Scientist: A tryptophan on a loop stands out at this site on the target, a DUF3775 domain-containing protein from Alphaproteobacteria. The binder is a helical minibinder of 84 residues.

The target sequence is: MDISPNKVAFVIVRARELGAKVGRWDTPSDDADADTILESRPSDETGRELQSFIRGLNEDEQAALVAIMWIGRETFDDYDEAFQTAKEEAIGPTDAYLLGNPLLADYLEDGLETLGIDTSELEDEIYRKA

The starting binder is: PPSRYEFSKFAKRFKKKYLEMLENSERYRRFMSVPDEEAEEEYEILREEMVEELGDLVENPDLEEAFYEQVDDYMKVIEEARRR

The predicted pose of the binder on its target:
């Protein structure tokens, strides 16, 4: 796999944090005070941190993230095929592309599971240090 | 298939319209409140509402598949929210 599992775990954790804060707006329940936290600070910073992290990856690492997501979405069955396709179609901002998927974290976890890669311990470690 | 540029702009617009739809949707409120026995039918009605209200975002044929994928992904978000 052309990206370190700890980097994939970082994306999963931060995407779930972003989705949790953004998920309160995705479930229009009466959690009104999220506005004072989410309006300009926590969700913006989490999103910018995640975008900056993805943009800092090299081209192979970015293609690997896309490929893992596609495996989790079941768009591809084969990682090597997904990876080569992701490299061939790497026109435009990969960070914005990945973040346009509301289920990004779920797809990455499902993709890693399909590939037989367990990141649960790495994810726990990232959560504790947050 | 759309370029990453096209998809990224489309996805941002989709999310904006999706949030606006949820705030004004009686079908969304109904889906969230009905018993499980009625939820499958209300799910399909809400999905059709999303397709109808957001369908204008398909500005060219290359976006059509991506549009239905986004619909299905956001319906999964809604379904998960209902189960909480």
């Amino acid at each position: 796999m052309d990206i370190s599992p700890n980097k994939v775990a970082f994306v999963i954790v931060r995407a779930r944090e972003l989705g949790a804060k953004v998920g309160r707006w995705d479930t229009p329940s009466d959690d009104a005070d999220a506005d004072t936290i989410l309006e300009s600070r926590p969700s913006d910073e989490t999103g910018r941190e995640l975008q900056s992290f993805i943009r800092g990856l090299n081209e192979d690492e970015q293609a690997a993230l896309v490929a893992i997501m596609w495996i989790g979405r079941e768009t591809f069955d084969d990682y090597d095929e997904a990876f080569q396709t992701a490299k061939e179609e790497a026109i435009g901002p990969t960070d914005a592309y990945l973040l346009g998927n509301p289920l990004l974290a779920d797809y990455l976890e499902d993709g890693l599971e399909t590939l037989g890669i367990d990141t649960s311990e790495l994810e726990d470690e990232i959560y504790r240090k947050a | 298939p759309p370029s990453r540029y096209e998809f990224s702009k489309f996805a941002k617009r989709f999310k904006k319209k999706y949030l606006e739809m949820l705030e004004n949707s009686e079908r969304y409120r109904r889906f969230m409140s009905v018993p499980d026995e009625e939820a499958e039918e209300e799910y399909e009605i809400l999905r059709e509402e999303m397709v109808e209200e957001l369908g204008d975002l398909v500005e060219n044929p290359d976006l059509e598949e991506a549009f239905y994928e986004q619909v299905d992904d956001y319906m999964k978000v809604i379904e998960e929210a209902r189960r909480r």

Where do they meet?

Colleague: Binder helix 1 lies along the target's A96, Y97 and G100 and reaches that tryptophan, W25. Helix 4 covers the target's P102 and L103. Every structure and outcome I describe is computed, and none has been confirmed by experiment.

Scientist: What happens in the first step, R4M with E23G?

Colleague: The binder's R4 lies against target A90 and Y97 and hydrogen-bonds to target T94 and the A86 backbone, while its E23 has no stable contact. The modelled interface improves, and this becomes the parent sequence for further changes. M4 keeps only target Y97, and G23 grazes target W25. Elsewhere, binder Y18 and Y28 gain hydrogen bonds to the target backbone at V22 and G23, though binder E20 nears the like-charged target D35. Better seating there may explain the gain, but neither change can be credited alone.

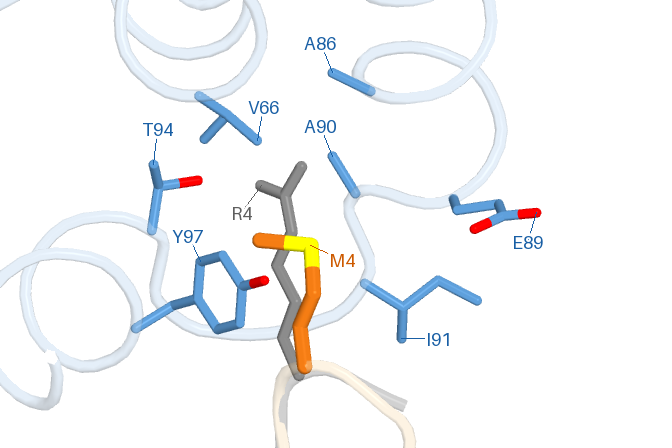
R4M near target A90, T94 and Y97, with the old side chain gray, the new one orange and target residues blue. Dashes in these pictures mark polar contacts in a single prediction; the text goes by what most predictions agree on, which may be fewer bonds.

Scientist: And L19V with E69W?

Colleague: L19 touches target L38 and R41, and E69 forms a salt bridge with target R73. Predicted binding is essentially unchanged, so the parent sequence stays. V19 meets target W25 and L38, W69 rests against target R73, and binder Y28 loses its bond to target G23. New packing may offset the lost polar contacts.

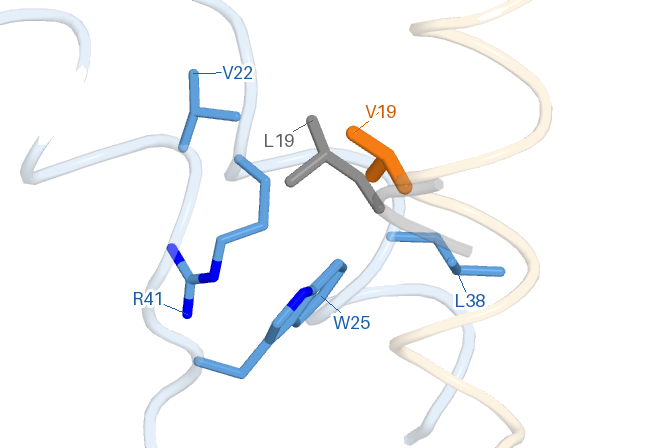
L19V beside target W25, L38 and R41.

Scientist: What about S8R with M32K?

Colleague: S8 sits against target A96 and hydrogen-bonds to the target's Y97 backbone. M32, in helix 2, leans on target R24. The modelled interface deteriorates sharply, and the binder docks differently. R8 still meets target A96 but lies near the positive target R55, and K32 has no lasting partner. Arginine is probably too large here, although M32K may contribute.

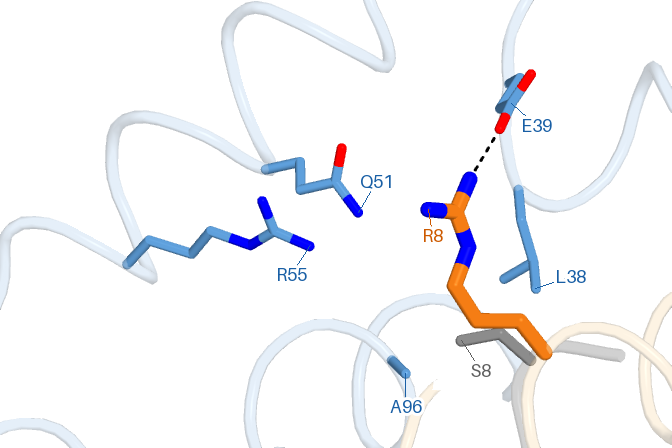
S8R near target R55 and A96, with the old binder laid onto the new pose.

Scientist: How do Y28W and Y74H fare?

Colleague: Y28 lies against target W25 and bonds to the target backbone at G23 and W25, while Y74 covers target P102. The pair is predicted to weaken binding greatly. W28 only brushes target T27, though H74 stays on target P102. Binder Y18 loses its bond to target V22, and binder V77 its packing there, while binder Y5 picks up target I91. Tryptophan lacks tyrosine's hydroxyl, which may loosen the hold on this loop.

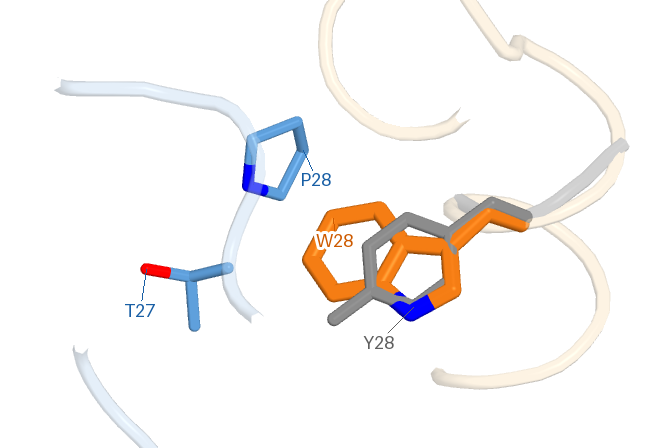
Y28W near target T27 and P28, with the old binder laid onto the new pose.

Scientist: What do F7Y, D73V and Y74V do together?

Colleague: F7 contacts target Y97, G100 and N101. D73 touches target P102 and L103 and hydrogen-bonds to target Y107, and Y74 also touches that proline. This step is expected to reduce affinity severely, and the binder can no longer be placed reliably. Valine supplies neither aspartate's hydrogen bond nor tyrosine's broad ring, and it suits helices poorly, but the individual effects cannot be separated.

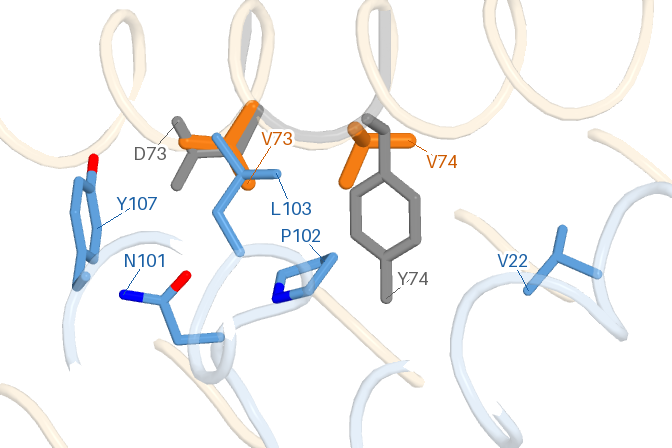
D73V and Y74V with target V22, P102, L103 and Y107.

Scientist: And K76R, R82Q and R84I?

Colleague: K76 rests on target L103. Near the binder's end, R82 skims target R24, and R84 skims target A20 and R24. The modelled interface deteriorates. R76 keeps its packing and adds a salt bridge to target D106, while Q82 and I84 make no stable contact. These contacts don't readily explain the decline.

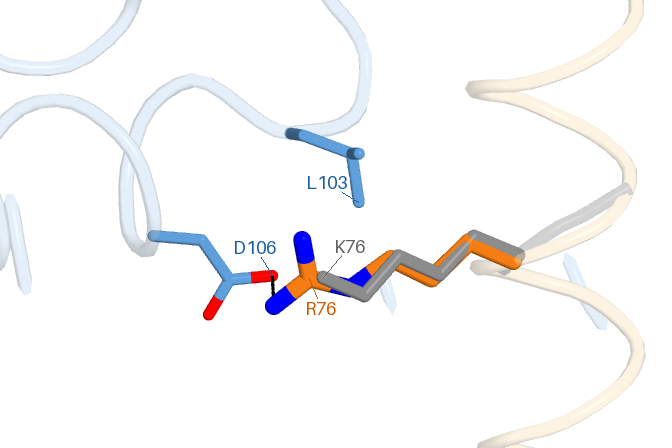
K76R beside target L103 and D106.

Scientist: What does V77L do alone?

Colleague: V77, in helix 4, touches target V22 and P102. The change is predicted to strengthen binding and joins the parent sequence. L77 keeps those partners and reaches target G19 and L103. Binder Y74 also gains target V22, and binder K76 pairs with target D106. The longer leucine likely fills the nonpolar space between the target's helix and loop more fully.

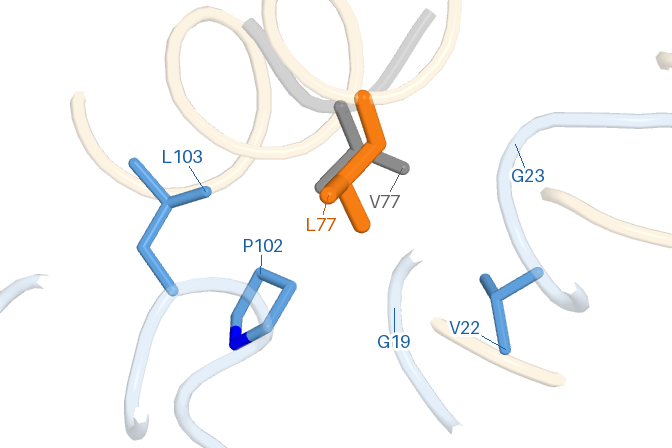
V77L among target G19, V22, P102 and L103.

Scientist: And R84Q?

Colleague: The terminal R84 only grazes target A20 and R24. Expected affinity stays about level, and the change is not kept. Q84 still brushes target R24, suggesting that this position contributes little.

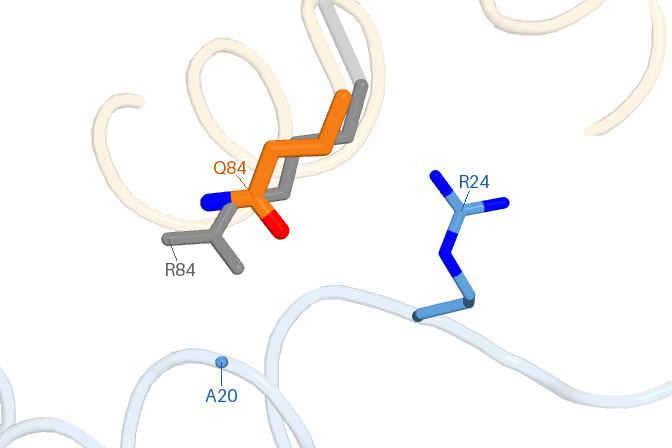
R84Q near target A20 and R24.

Scientist: What about Y5L, in helix 1?

Colleague: Y5 has no persistent target contact in the parent sequence. The modelled interface is much the same, so tyrosine stays. L5 just reaches target I91, probably too lightly to matter.

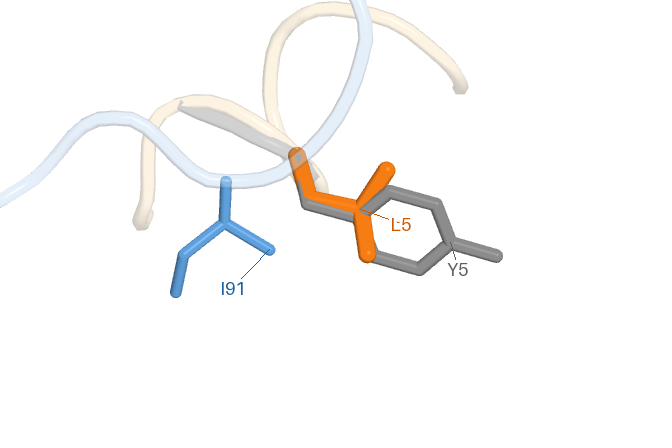
Y5L beside target I91.

Scientist: How does A11S with M32L turn out?

Colleague: A11 sits against target G100, and M32 now only skims target R24. The pair is expected to reduce affinity. S11 keeps its contact, L32 has no steady one, and binder L77 loses target P102. A hydroxyl may fit poorly in the close approach to glycine, though M32L could also be responsible.

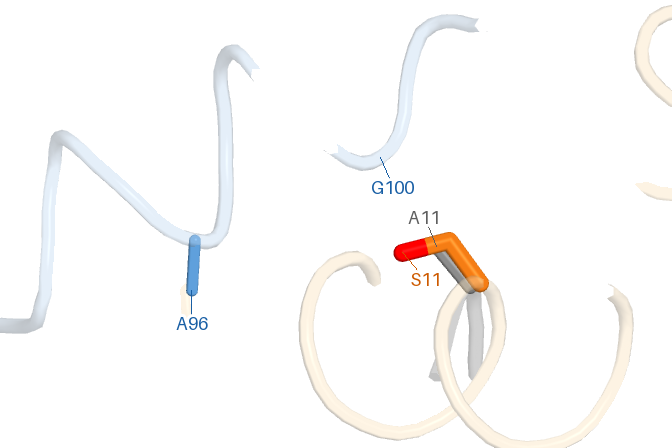
A11S beside target A96 and G100.

Scientist: And L22I?

Colleague: The binder's L22 lightly touches target V22 and W25. Predicted binding hardly moves, and the parent sequence stands. I22 settles against target W25, so a similar nonpolar side chain seems to serve equally well.

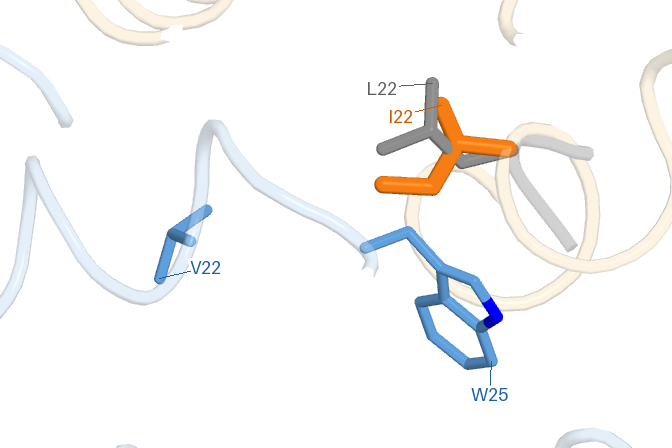
L22I beside target V22 and W25.

Scientist: What comes of Y74R with R84N?

Colleague: Y74 spans target V22 and P102, and R84 grazes target A20 and R24. The modelled interface deteriorates markedly. R74 keeps only the proline, which binder Q70 now also meets, and N84 has no stable partner. Binder Y18 and L77 both lose target V22. Since glutamine is tolerated at position 84, the likelier cause is losing the ring that supports this nonpolar cluster.

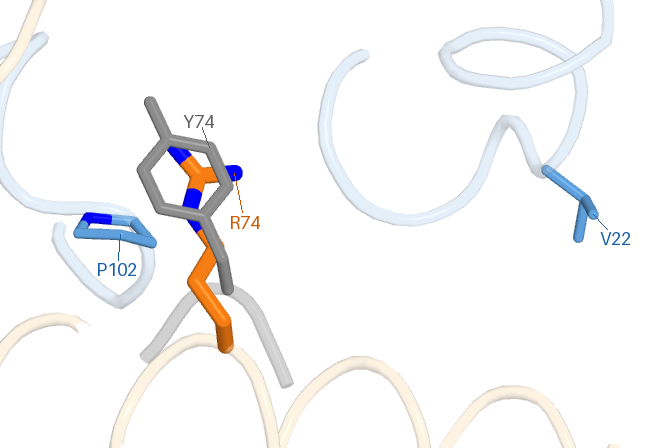
Y74R with target V22 and P102.

Scientist: What about the binder's Q70W?

Colleague: Q70 hydrogen-bonds to the backbone of target G100. Replacing it is predicted to weaken binding greatly. The tryptophan merely brushes target N101 and P102, and the binder shifts. Its L19 gains target W25, but its F7, S8 and Y18 lose packing against target G100, A96 and V22, respectively. This spot apparently needs a slim polar side chain that can reach the backbone.

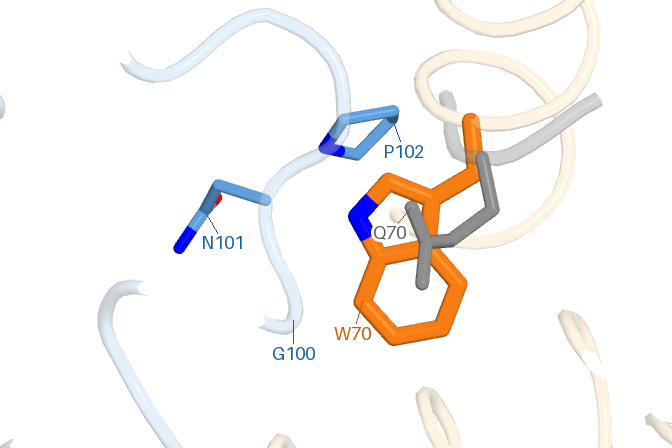
Q70W near target G100, N101 and P102.

Scientist: And L22R with R84W?

Colleague: Both old contacts are light, L22 with target V22 and W25, and R84 with target A20 and R24. The step is expected to reduce affinity substantially. R22 bonds to the target's V22 backbone, W84 finds no lasting contact, and binder K76 loses its bridge to target D106. Charge may be unwelcome beside this nonpolar patch, but the contacts don't clearly account for so large a drop.

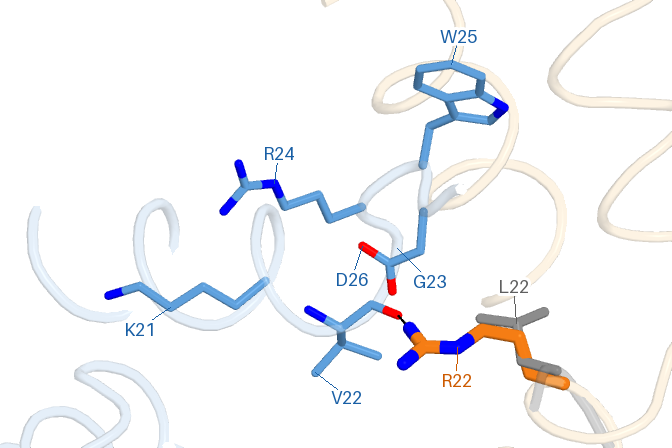
L22R along target V22, G23, R24 and W25.

Scientist: What follows from E69W, I78H and A81Q?

Colleague: E69 pairs with target R73, and I78 skims target G23. A81 nestles against target G23 and R24, its backbone bonding to the latter. The modelled interface deteriorates sharply. W69 grazes target R73 and Y107, H78 grazes target V22, and Q81 bonds to the target backbone at G19 and V22. Binder Y18 loses target V22, and binder Y28 its bond to target W25. E69W is tolerated alongside L19V, so I suspect the other changes disturb the fit against this loop.

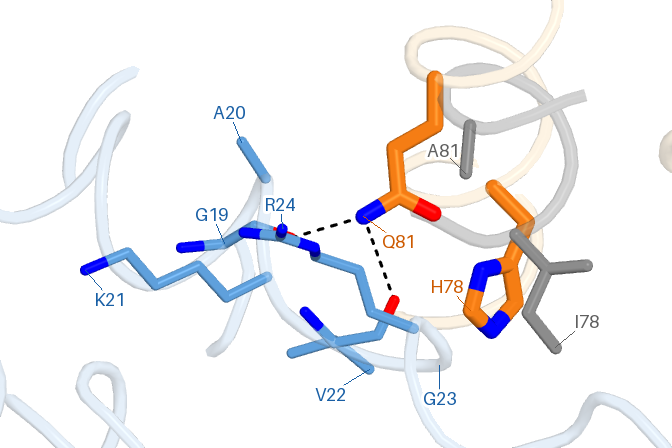
A81Q and I78H near target G19, V22, G23 and R24.

Scientist: And Y18R, D73R and I78M?

Colleague: Y18 lies against target V22 and bonds to its backbone, D73 engages target P102, L103 and Y107, and I78 skims target G23. Together these changes are predicted to weaken binding drastically, leaving no trustworthy placement from which to read contacts. Removing hydrogen bonds on both helices is a plausible cause.

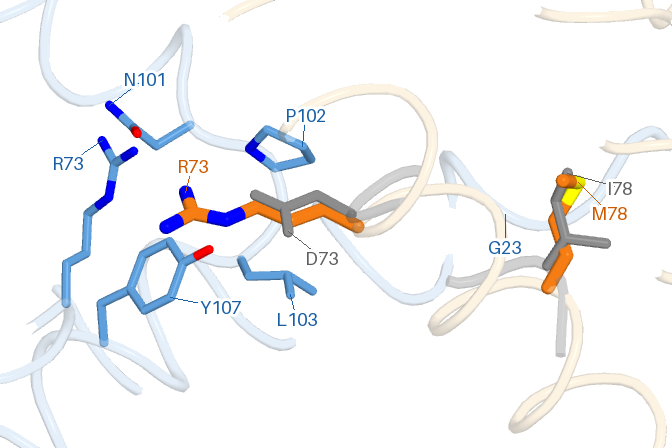
D73R and I78M near target G23, P102, L103 and Y107, with the variant laid onto the earlier design's pose.

Scientist: How about S8A, E80R and R84Q?

Colleague: S8 touches target A96 and bonds to the target's Y97 backbone, E80 sits near the like-charged target D106, and R84 grazes target A20 and R24. The step is expected to enhance affinity, and all three changes enter the parent sequence. A8 keeps the packing without the bond, and Q84 has no stable contact. R80 forms a salt bridge with target D106, though it nears the positive target R16. Binder K76 gives up its own bridge, and binder L77 loses target V22. Turning repulsion into attraction probably helps, but so may the helix-favoring alanine. R84Q alone makes little difference.

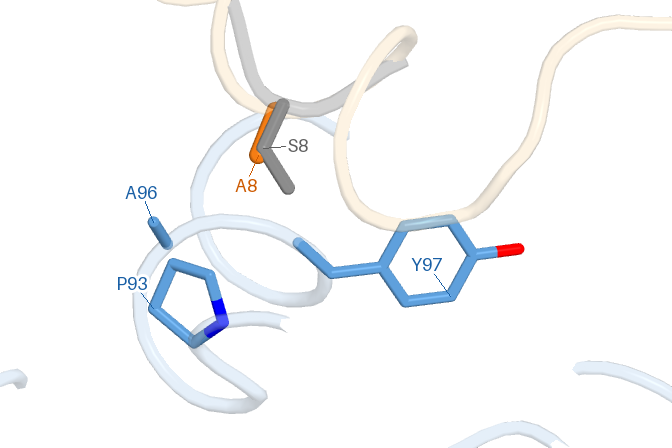
S8A beside target P93, A96 and Y97.

Scientist: What happens with Q70M, D73F and L77S?

Colleague: Q70 bonds to target G100 and D73 to target Y107. D73 and L77 both cover target P102 and L103, and the leucine also reaches target G19. The modelled interface deteriorates severely, with no dependable docking. Methionine and phenylalanine cannot replace those bonds, and serine is small and polar, so helix 4 probably loses both kinds of grip.

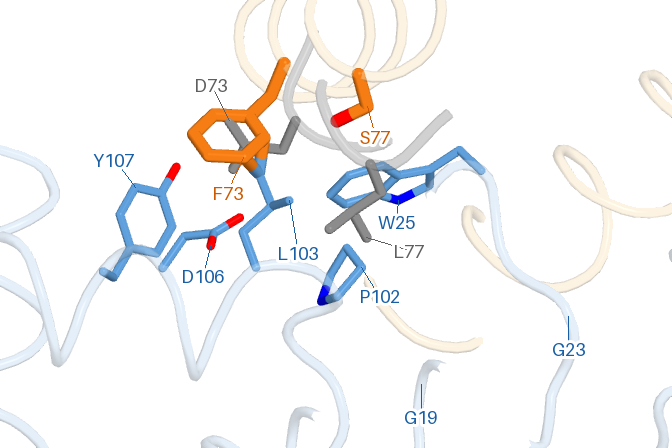
D73F and L77S with target G19, P102, L103 and Y107.

Scientist: Which design is best overall?

Colleague: The one carrying R4M, S8A, E23G, V77L, E80R and R84Q. Its predicted interface is confident and far better than the starting one.

Its sequence is: PPSMYEFAKFAKRFKKKYLEMLGNSERYRRFMSVPDEEAEEEYEILREEMVEELGDLVENPDLEEAFYEQVDDYMKLIERARRQ

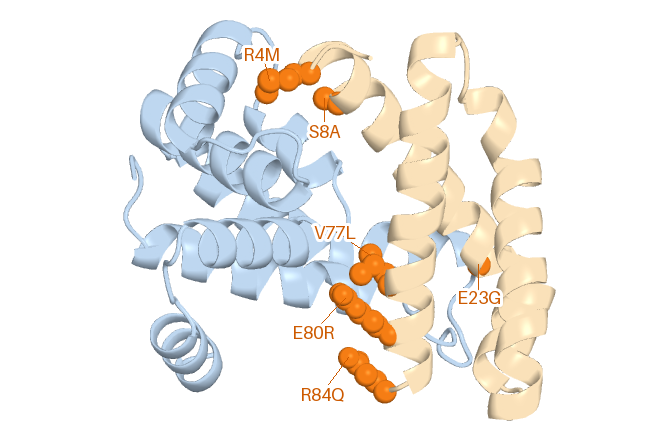
The final complex, with the target pale blue, the binder pale orange and side chains that differ from the start as orange spheres.

Scientist: So what does this target want from a binder?

Colleague: The predictions favor nonpolar cover over target V22, P102 and L103, supplied by the binder's aromatic Y74 and a leucine at 77. Around it they favor hydrogen bonds: binder Q70 to the target's G100 backbone, binder D73 to target Y107, and binder Y18 and Y28 to the target backbone at V22 and W25. The binder's M4 and F7 cover target Y97. Small side chains suit binder positions 8, 11 and 81, leucine or isoleucine suits 22, and a positive charge at 80 appears to suit target D106. Binder positions 5 and 84 seem more permissive.

They disfavor bulk at binder positions 8, 70 and 81, arginine at 18, 22 or 74, and giving up the hydrogen-bonding side chains. The evidence is clearest at 70 and 77, where single changes isolate the effect, while most other preferences are inferred from combinations.